# Designing a minibinder against a Sorangium rubrerythrin domain

The target is a rubrerythrin diiron-binding domain-containing protein from Sorangium, or possibly one domain of it. The site spans two helical stretches, bearing both nonpolar and acidic side chains, and the proline-containing loops that follow.

Target sequence: MASVIGGEAAFIGSLTELIELNWSTVDALAAALSRMSRPGDKSRLAGFLHDHERHLEVLAALAHELGEPPVESAVRPKLRSKALTNGMVGDRAILEAMRHYEEDSCAAYERMISFREGLSERARDVLRHSLAVERRHRDWFSEQLDSRQGLLLLPL

Starting binder, 66 residues: MSEKEREKFEKLIEKLRKLLKKNGDGKSEARQARIKYLIRMIESYLEGEGDPEKLKRFVKYYMRFL

A model of the two together, with the target as the first chain:
Amino acid sequence: MASVIGGEAAFIGSLTELIELNWSTVDALAAALSRMSRPGDKSRLAGFLHDHERHLEVLAALAHELGEPPVESAVRPKLRSKALTNGMVGDRAILEAMRHYEEDSCAAYERMISFREGLSERARDVLRHSLAVERRHRDWFSEQLDSRQGLLLLPL
Amino acid sequence: MSEKEREKFEKLIEKLRKLLKKNGDGKSEARQARIKYLIRMIESYLEGEGDPEKLKRFVKYYMRFL
């Protein structure tokens, strides 16, 4: 029984979804970096935002190679996290929201890379690099959440 | 892509780059990312074999929301 769905339509749908997720993450990072209280956090998130810009360039090149039109939904900003739109939440809630965005990003890249058809090995390797970057983002957020919780709960 | 179409897109890139330079007005990082992306998208079509009609439709739609 084939448990992997490998169709041209499914692959294109996944590519579109990944592009849209990257734009959603750019919007989330922009909101987060404008609101984070620590200058080091702002600098780190700006770097992550630039990484997602590079991801979008890679995905645009892939879509172009496949003859697909540019993804129009990327035009209108949409910010879906309540933590990123609620001006009364603090840094921890923002970091938690961003970890979830990066976890979703990792999962989406894993799904894209697992397609057996529609993706050359060269393109797959490029996407693996993007996934590695996203895993570092996710891990950074996890480390901050663990570290800052530990500072509050453990003696120095 | 015709020479006239190419020239129009090159002029659009210059206008978009000027818009980025004027960003001292407090434009958000997300807006800047979108302008940079549009520039790179146009450059990619000018370098490749992309369908200029798809690019024209995308640019027309995209500019409404910058």

The binder meets this site with its second and third helices. Each mutant carries one swap in the binder and is compared with the incumbent, the best design so far. All structures and binding outcomes here come from computer prediction, and none has been measured.

## Aromatic contacts at the target's P70 and H64

Problem: F58, in the binder's third helix, rests against the target's P70. Would ordering F58V give us a better predicted binder?

Solution: No, a far worse one, with no reliable pose. Aromatic rings pair well with proline, and valine may be too short to substitute.

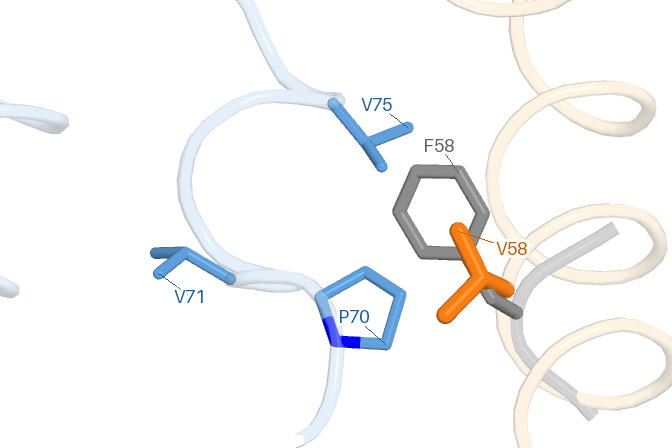
F58V laid onto the earlier pose near the target's P70, V71 and V75, with the old side chain gray, the new one orange and target residues blue. The close-ups each come from a single predicted structure, whose polar contacts are dashed; some don't hold up in repeat predictions, and the text doesn't count them.

Problem: Y45, in the binder's second helix, leans on the target's H64. Does Y45Q give the target a stronger predicted partner?

Solution: No, a much weaker one, whose placement is uncertain. Glutamine probably cannot replace the broad, flat surface that tyrosine offers histidine.

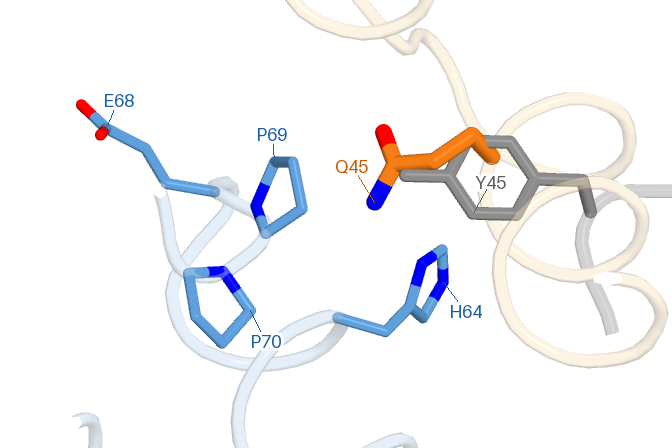
Y45Q with the target's H64, E68, P69 and P70.

## The target's helical face and V75

Problem: The binder's R40, in the second helix, forms a salt bridge with the target's E57. Is any binding benefit expected from R40K?

Solution: None. It is a predicted liability, and the mutant finds no dependable pose. Lysine keeps the charge, so arginine's reach or hydrogen bonding may matter in this design.

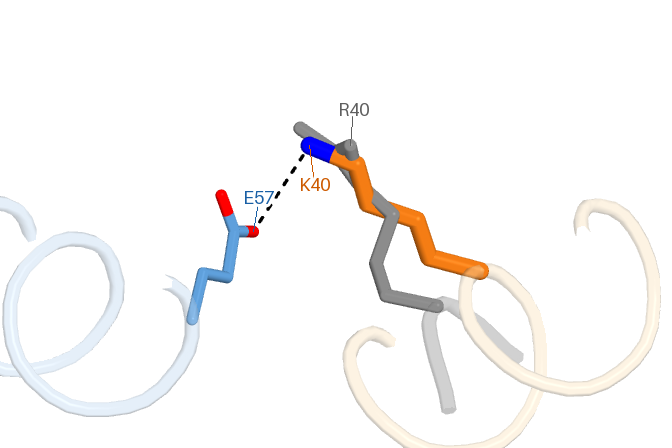
R40K with the target's E57.

Problem: A33, in the binder's second helix, nestles against the target's W23 and E53. Is A33R predicted to be affinity-enhancing, affinity-reducing or neutral?

Solution: Strongly affinity-reducing, with no convincing complex. A nearby glutamate might seem inviting, but arginine is probably too large for this space.

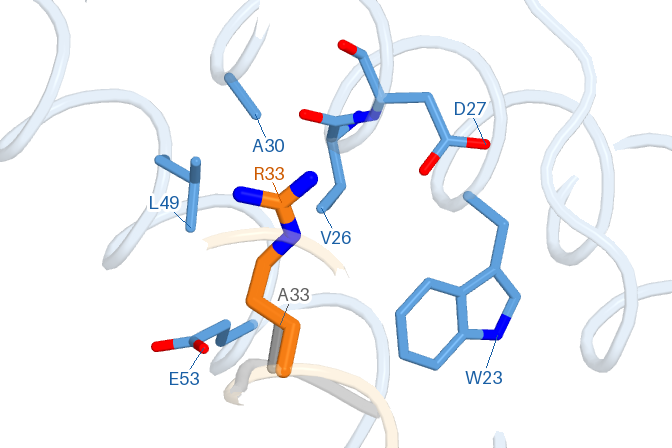
A33R laid onto the earlier pose among the target's W23, V26, D27, A30, L49 and E53.

Problem: R40P replaces the binder's arginine that pairs with the target's E57. Does it weaken predicted binding?

Solution: Yes, severely, and the docking becomes unreliable. Proline removes the charge and lacks the backbone hydrogen a helix needs, and either could be responsible.

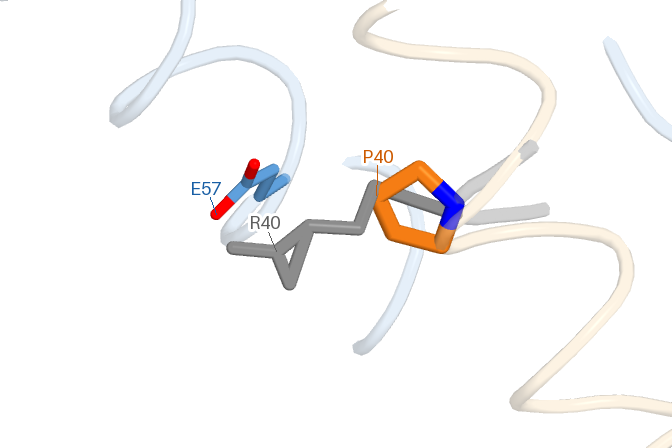
R40P laid onto the earlier pose near the target's E57.

Problem: Y62, in the binder's third helix, touches the target's V75. Should we expect a better binder if we order Y62D?

Solution: No, a much worse one, lacking a trustworthy pose. Aspartate likely pays for shedding water beside a nonpolar valine that offers nothing in return.

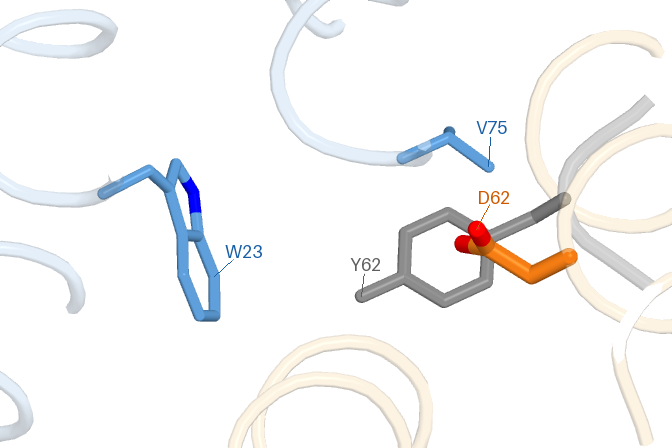
Y62D laid onto the earlier pose near the target's W23 and V75.

Problem: A33D puts an acid where the binder's alanine meets the target's W23 and E53. Does the target gain a stronger modelled partner?

Solution: No, a far weaker one, with no settled position. Repulsion from E53 and burial of a charge beside tryptophan are both plausible causes.

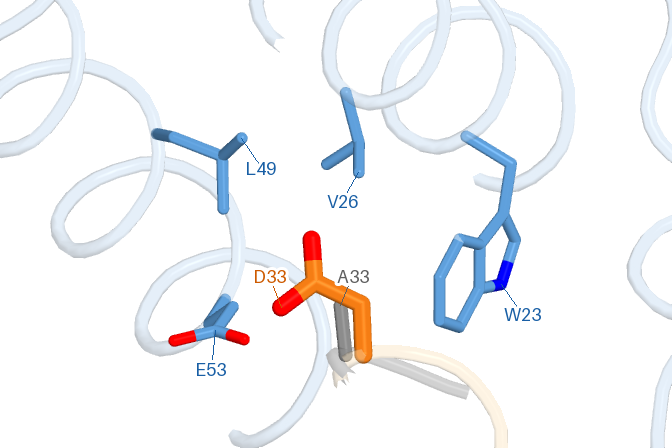
A33D laid onto the earlier pose among the target's W23, V26, L49 and E53.

Problem: The binder's A30, in the second helix, only grazes the target's V26, D27 and A30. Is there any predicted benefit from A30F?

Solution: None. It is a serious liability, and no credible pose emerges. Light contact need not mean spare room, and the ring may collide with the target's helix.

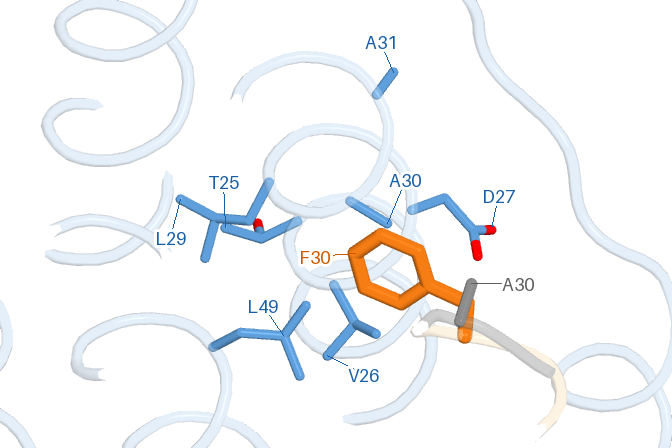
A30F laid onto the earlier pose beside the target's T25, V26, D27, L29, A30, A31 and L49.

Problem: R40E reverses the binder's charge in its salt bridge with the target's E57. How should we classify its predicted effect on affinity?

Solution: As sharply affinity-reducing, with the binding arrangement left in doubt. Two facing glutamates presumably repel each other.

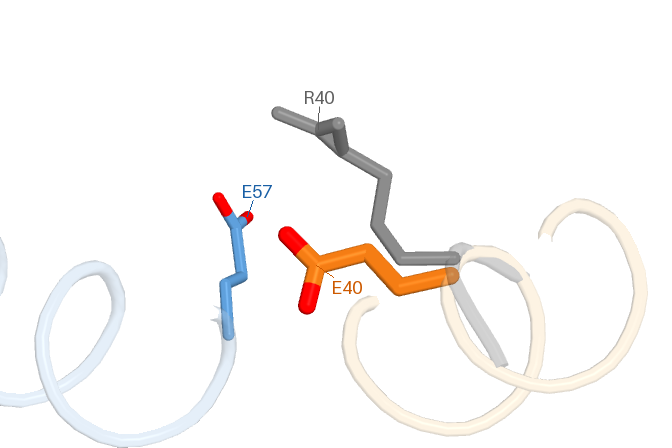
R40E laid onto the earlier pose near the target's E57.

## Around the target's G67, E53 and V75

Problem: K54, in the binder's third helix, hydrogen-bonds to the backbone of the target's G67. Is K54E expected to weaken binding?

Solution: Yes, greatly, and the mutant cannot be placed with confidence. Glutamate cannot donate that hydrogen bond, and it may be repelled by the target's nearby E68. The starting design remains the incumbent.

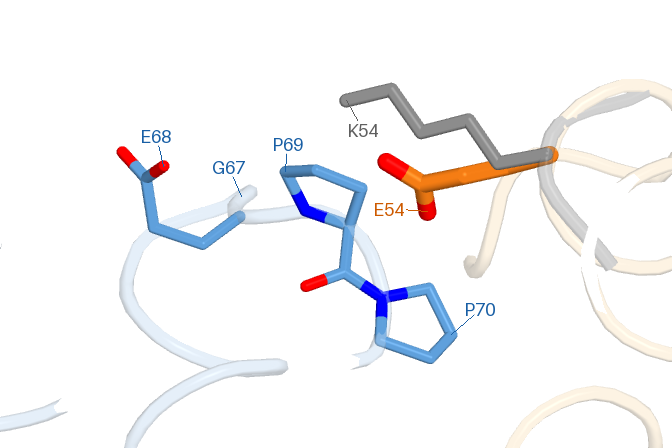
K54E laid onto the earlier pose near the target's G67, E68, P69 and P70.

Problem: K36, in the binder's second helix, makes a salt bridge with the target's E53. Would ordering K36R give us a better predicted binder?

Solution: Yes, a better binder, and it becomes the incumbent. The salt bridge persists, although the binder's A33 loses contact with the target's W23. Arginine's forked tip may hold the carboxylate more securely, but the contacts alone do not explain the gain.

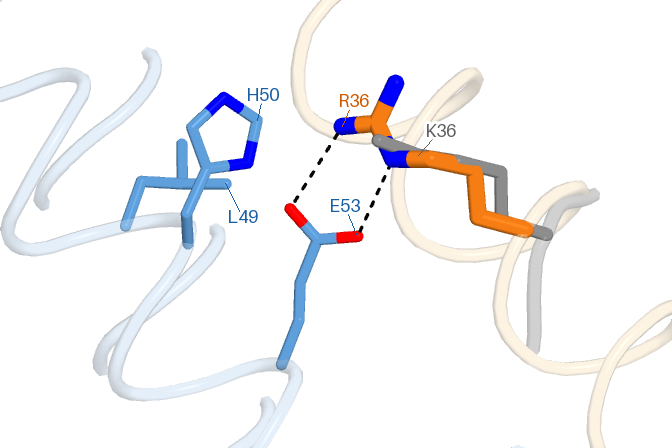
K36R with the target's L49, H50 and E53.

Problem: In this incumbent, the binder's K54 just brushes the target's G67. Does K54Q offer the target a stronger predicted partner?

Solution: Yes, a stronger one, so the swap is kept alongside K36R. Glutamine settles against the target's P69 and P70. Since the similarly sized glutamate fares so badly, this loop seems to welcome a neutral side chain while rejecting a negative one.

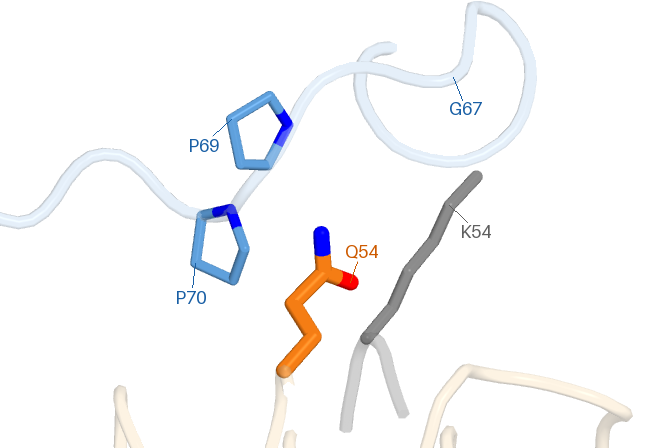
K54Q with the target's G67, P69 and P70.

Problem: Y62V shrinks the binder's side chain that lies against the target's V75. Is any binding benefit predicted?

Solution: Yes, a predicted benefit, and Y62V joins the incumbent. Valine still touches V75, while the binder's F65 gains contact with the target's P77 and loses it with V75. Taken with Y62D, this suggests that nonpolar character matters here and a ring is unnecessary.

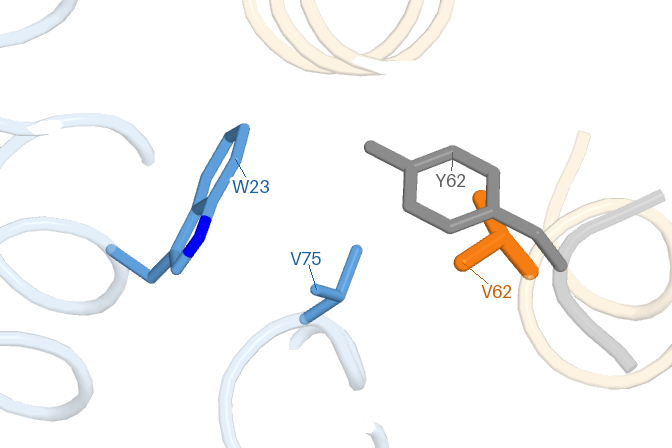
Y62V with the target's W23 and V75.

Problem: The binder's R36 pairs with the target's E53. Does R36Y count as enhancing, reducing or neutral for predicted affinity?

Solution: Heavily reducing, with no believable pose. Lysine and arginine both form the salt bridge, so the loss of positive charge is a likely cause, perhaps compounded by the ring's bulk.

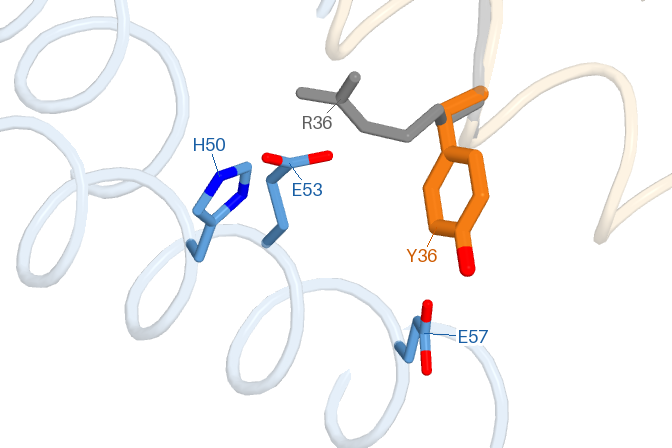
R36Y laid onto the earlier pose near the target's H50, E53 and E57.

## From the target's E53 to its proline loop

Problem: In the incumbent, now K36R/K54Q/Y62V, the binder's R40 both lies against the target's E57 and forms a salt bridge with it. Does R40K weaken predicted binding in this setting?

Solution: No, binding looks unaffected, and the incumbent stays. Lysine still touches E57 but loses the salt bridge. The same swap hurts the starting design, so the improved interface may depend less on this one pairing.

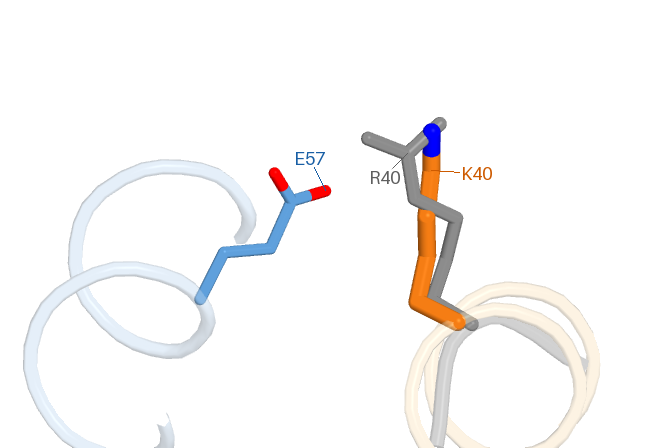
R40K with the target's E57.

Problem: The binder's A33 now contacts just the target's E53. Would ordering A33V give us a better modelled binder?

Solution: No, an equivalent one, so alanine stays. Valine reaches the target's W23 and V26 as well as E53, yet the extra contact brings no clear gain. The space apparently tolerates a small nonpolar group, unlike the charged ones tried here.

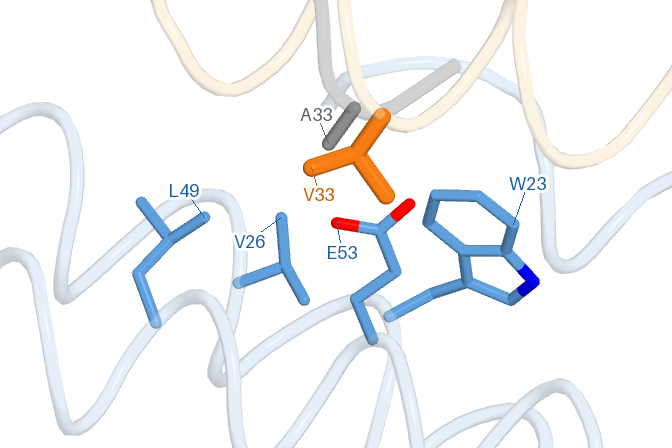
A33V with the target's W23, V26, L49 and E53.

Problem: S44, in the binder's second helix, has no lasting contact with the target. Is S44M expected to give the target a stronger partner?

Solution: Yes, a stronger partner, and the new incumbent. Methionine lies across the target's A60, A61 and H64. Its long, flexible, nonpolar chain probably covers surface that serine cannot reach.

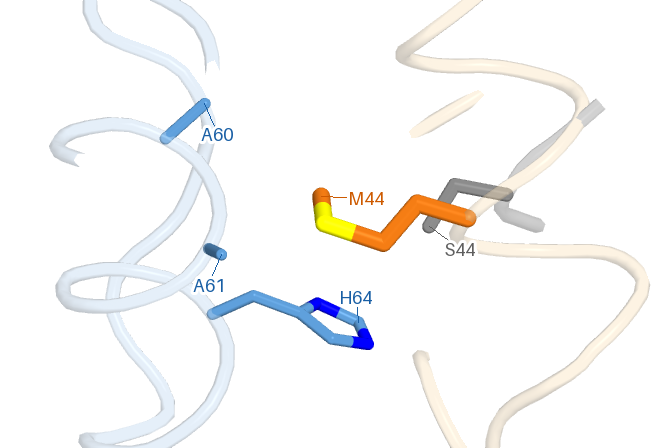
S44M with the target's A60, A61 and H64.

Problem: The binder's F58 now spans the target's P70, E72 and V75. Is there any predicted benefit from F58V in this incumbent?

Solution: None. It is a liability, though a smaller one than in the starting design, and phenylalanine stays. Valine retains only P70, and the binder's A33 loses the contact with the target's W23 that it has in this incumbent. The ring's breadth seems valuable in both settings.

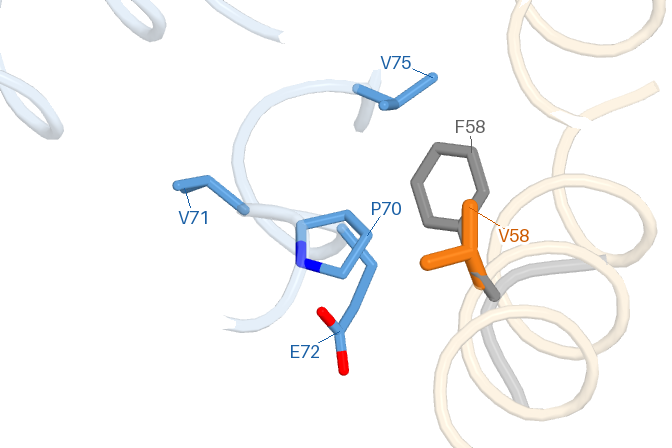
F58V with the target's P70, V71, E72 and V75.

## The whole interface

The best design is K36R/S44M/K54Q/Y62V. Its predicted binding is far better than that of the start, and its interface is modelled with confidence.

Final binder: MSEKEREKFEKLIEKLRKLLKKNGDGKSEARQARIRYLIRMIEMYLEGEGDPEQLKRFVKYVMRFL

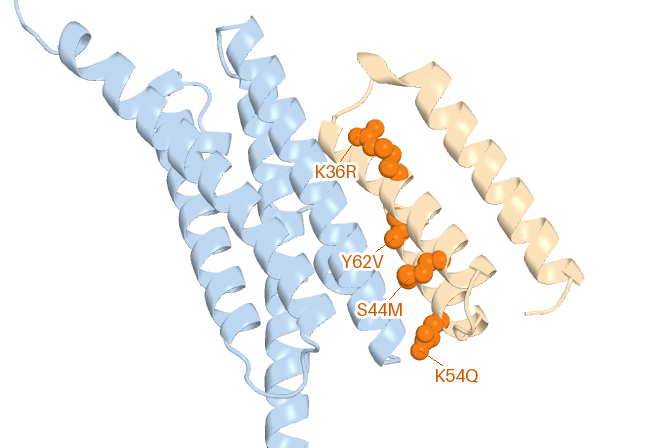
The final complex, with the target pale blue, the binder pale orange and the side chains that differ from the start as orange spheres.

What does this target want from a binder? Opposite its E53 and E57, the predictions favor positive charge: arginine at binder position 36, and arginine at 40, where lysine is tolerated only in the improved design. They favor aromatic rings at binder positions 45 and 58, against the target's H64 and P70, and methionine at 44 to cover the target's A60 and A61. Neutral glutamine suits binder position 54 beside the proline loop, and compact, nonpolar valine suits 62 against the target's V75.

The binder's R34 and Y37 also carry the modelled interface. Both meet the target's W23, and R34 adds a salt bridge to the target's D27 and a hydrogen bond to the backbone of V75. The binder's E29, M41, Y61 and F65 supply further packing, but none of these six positions is tested by a swap.

Finally, the predictions favor keeping binder positions 30 and 33 small, with alanine at 30 and alanine or valine at 33. They argue against acids at 33, 40, 54 and 62, arginine at 33, tyrosine at 36, proline at 40, and giving up the rings at 45 and 58.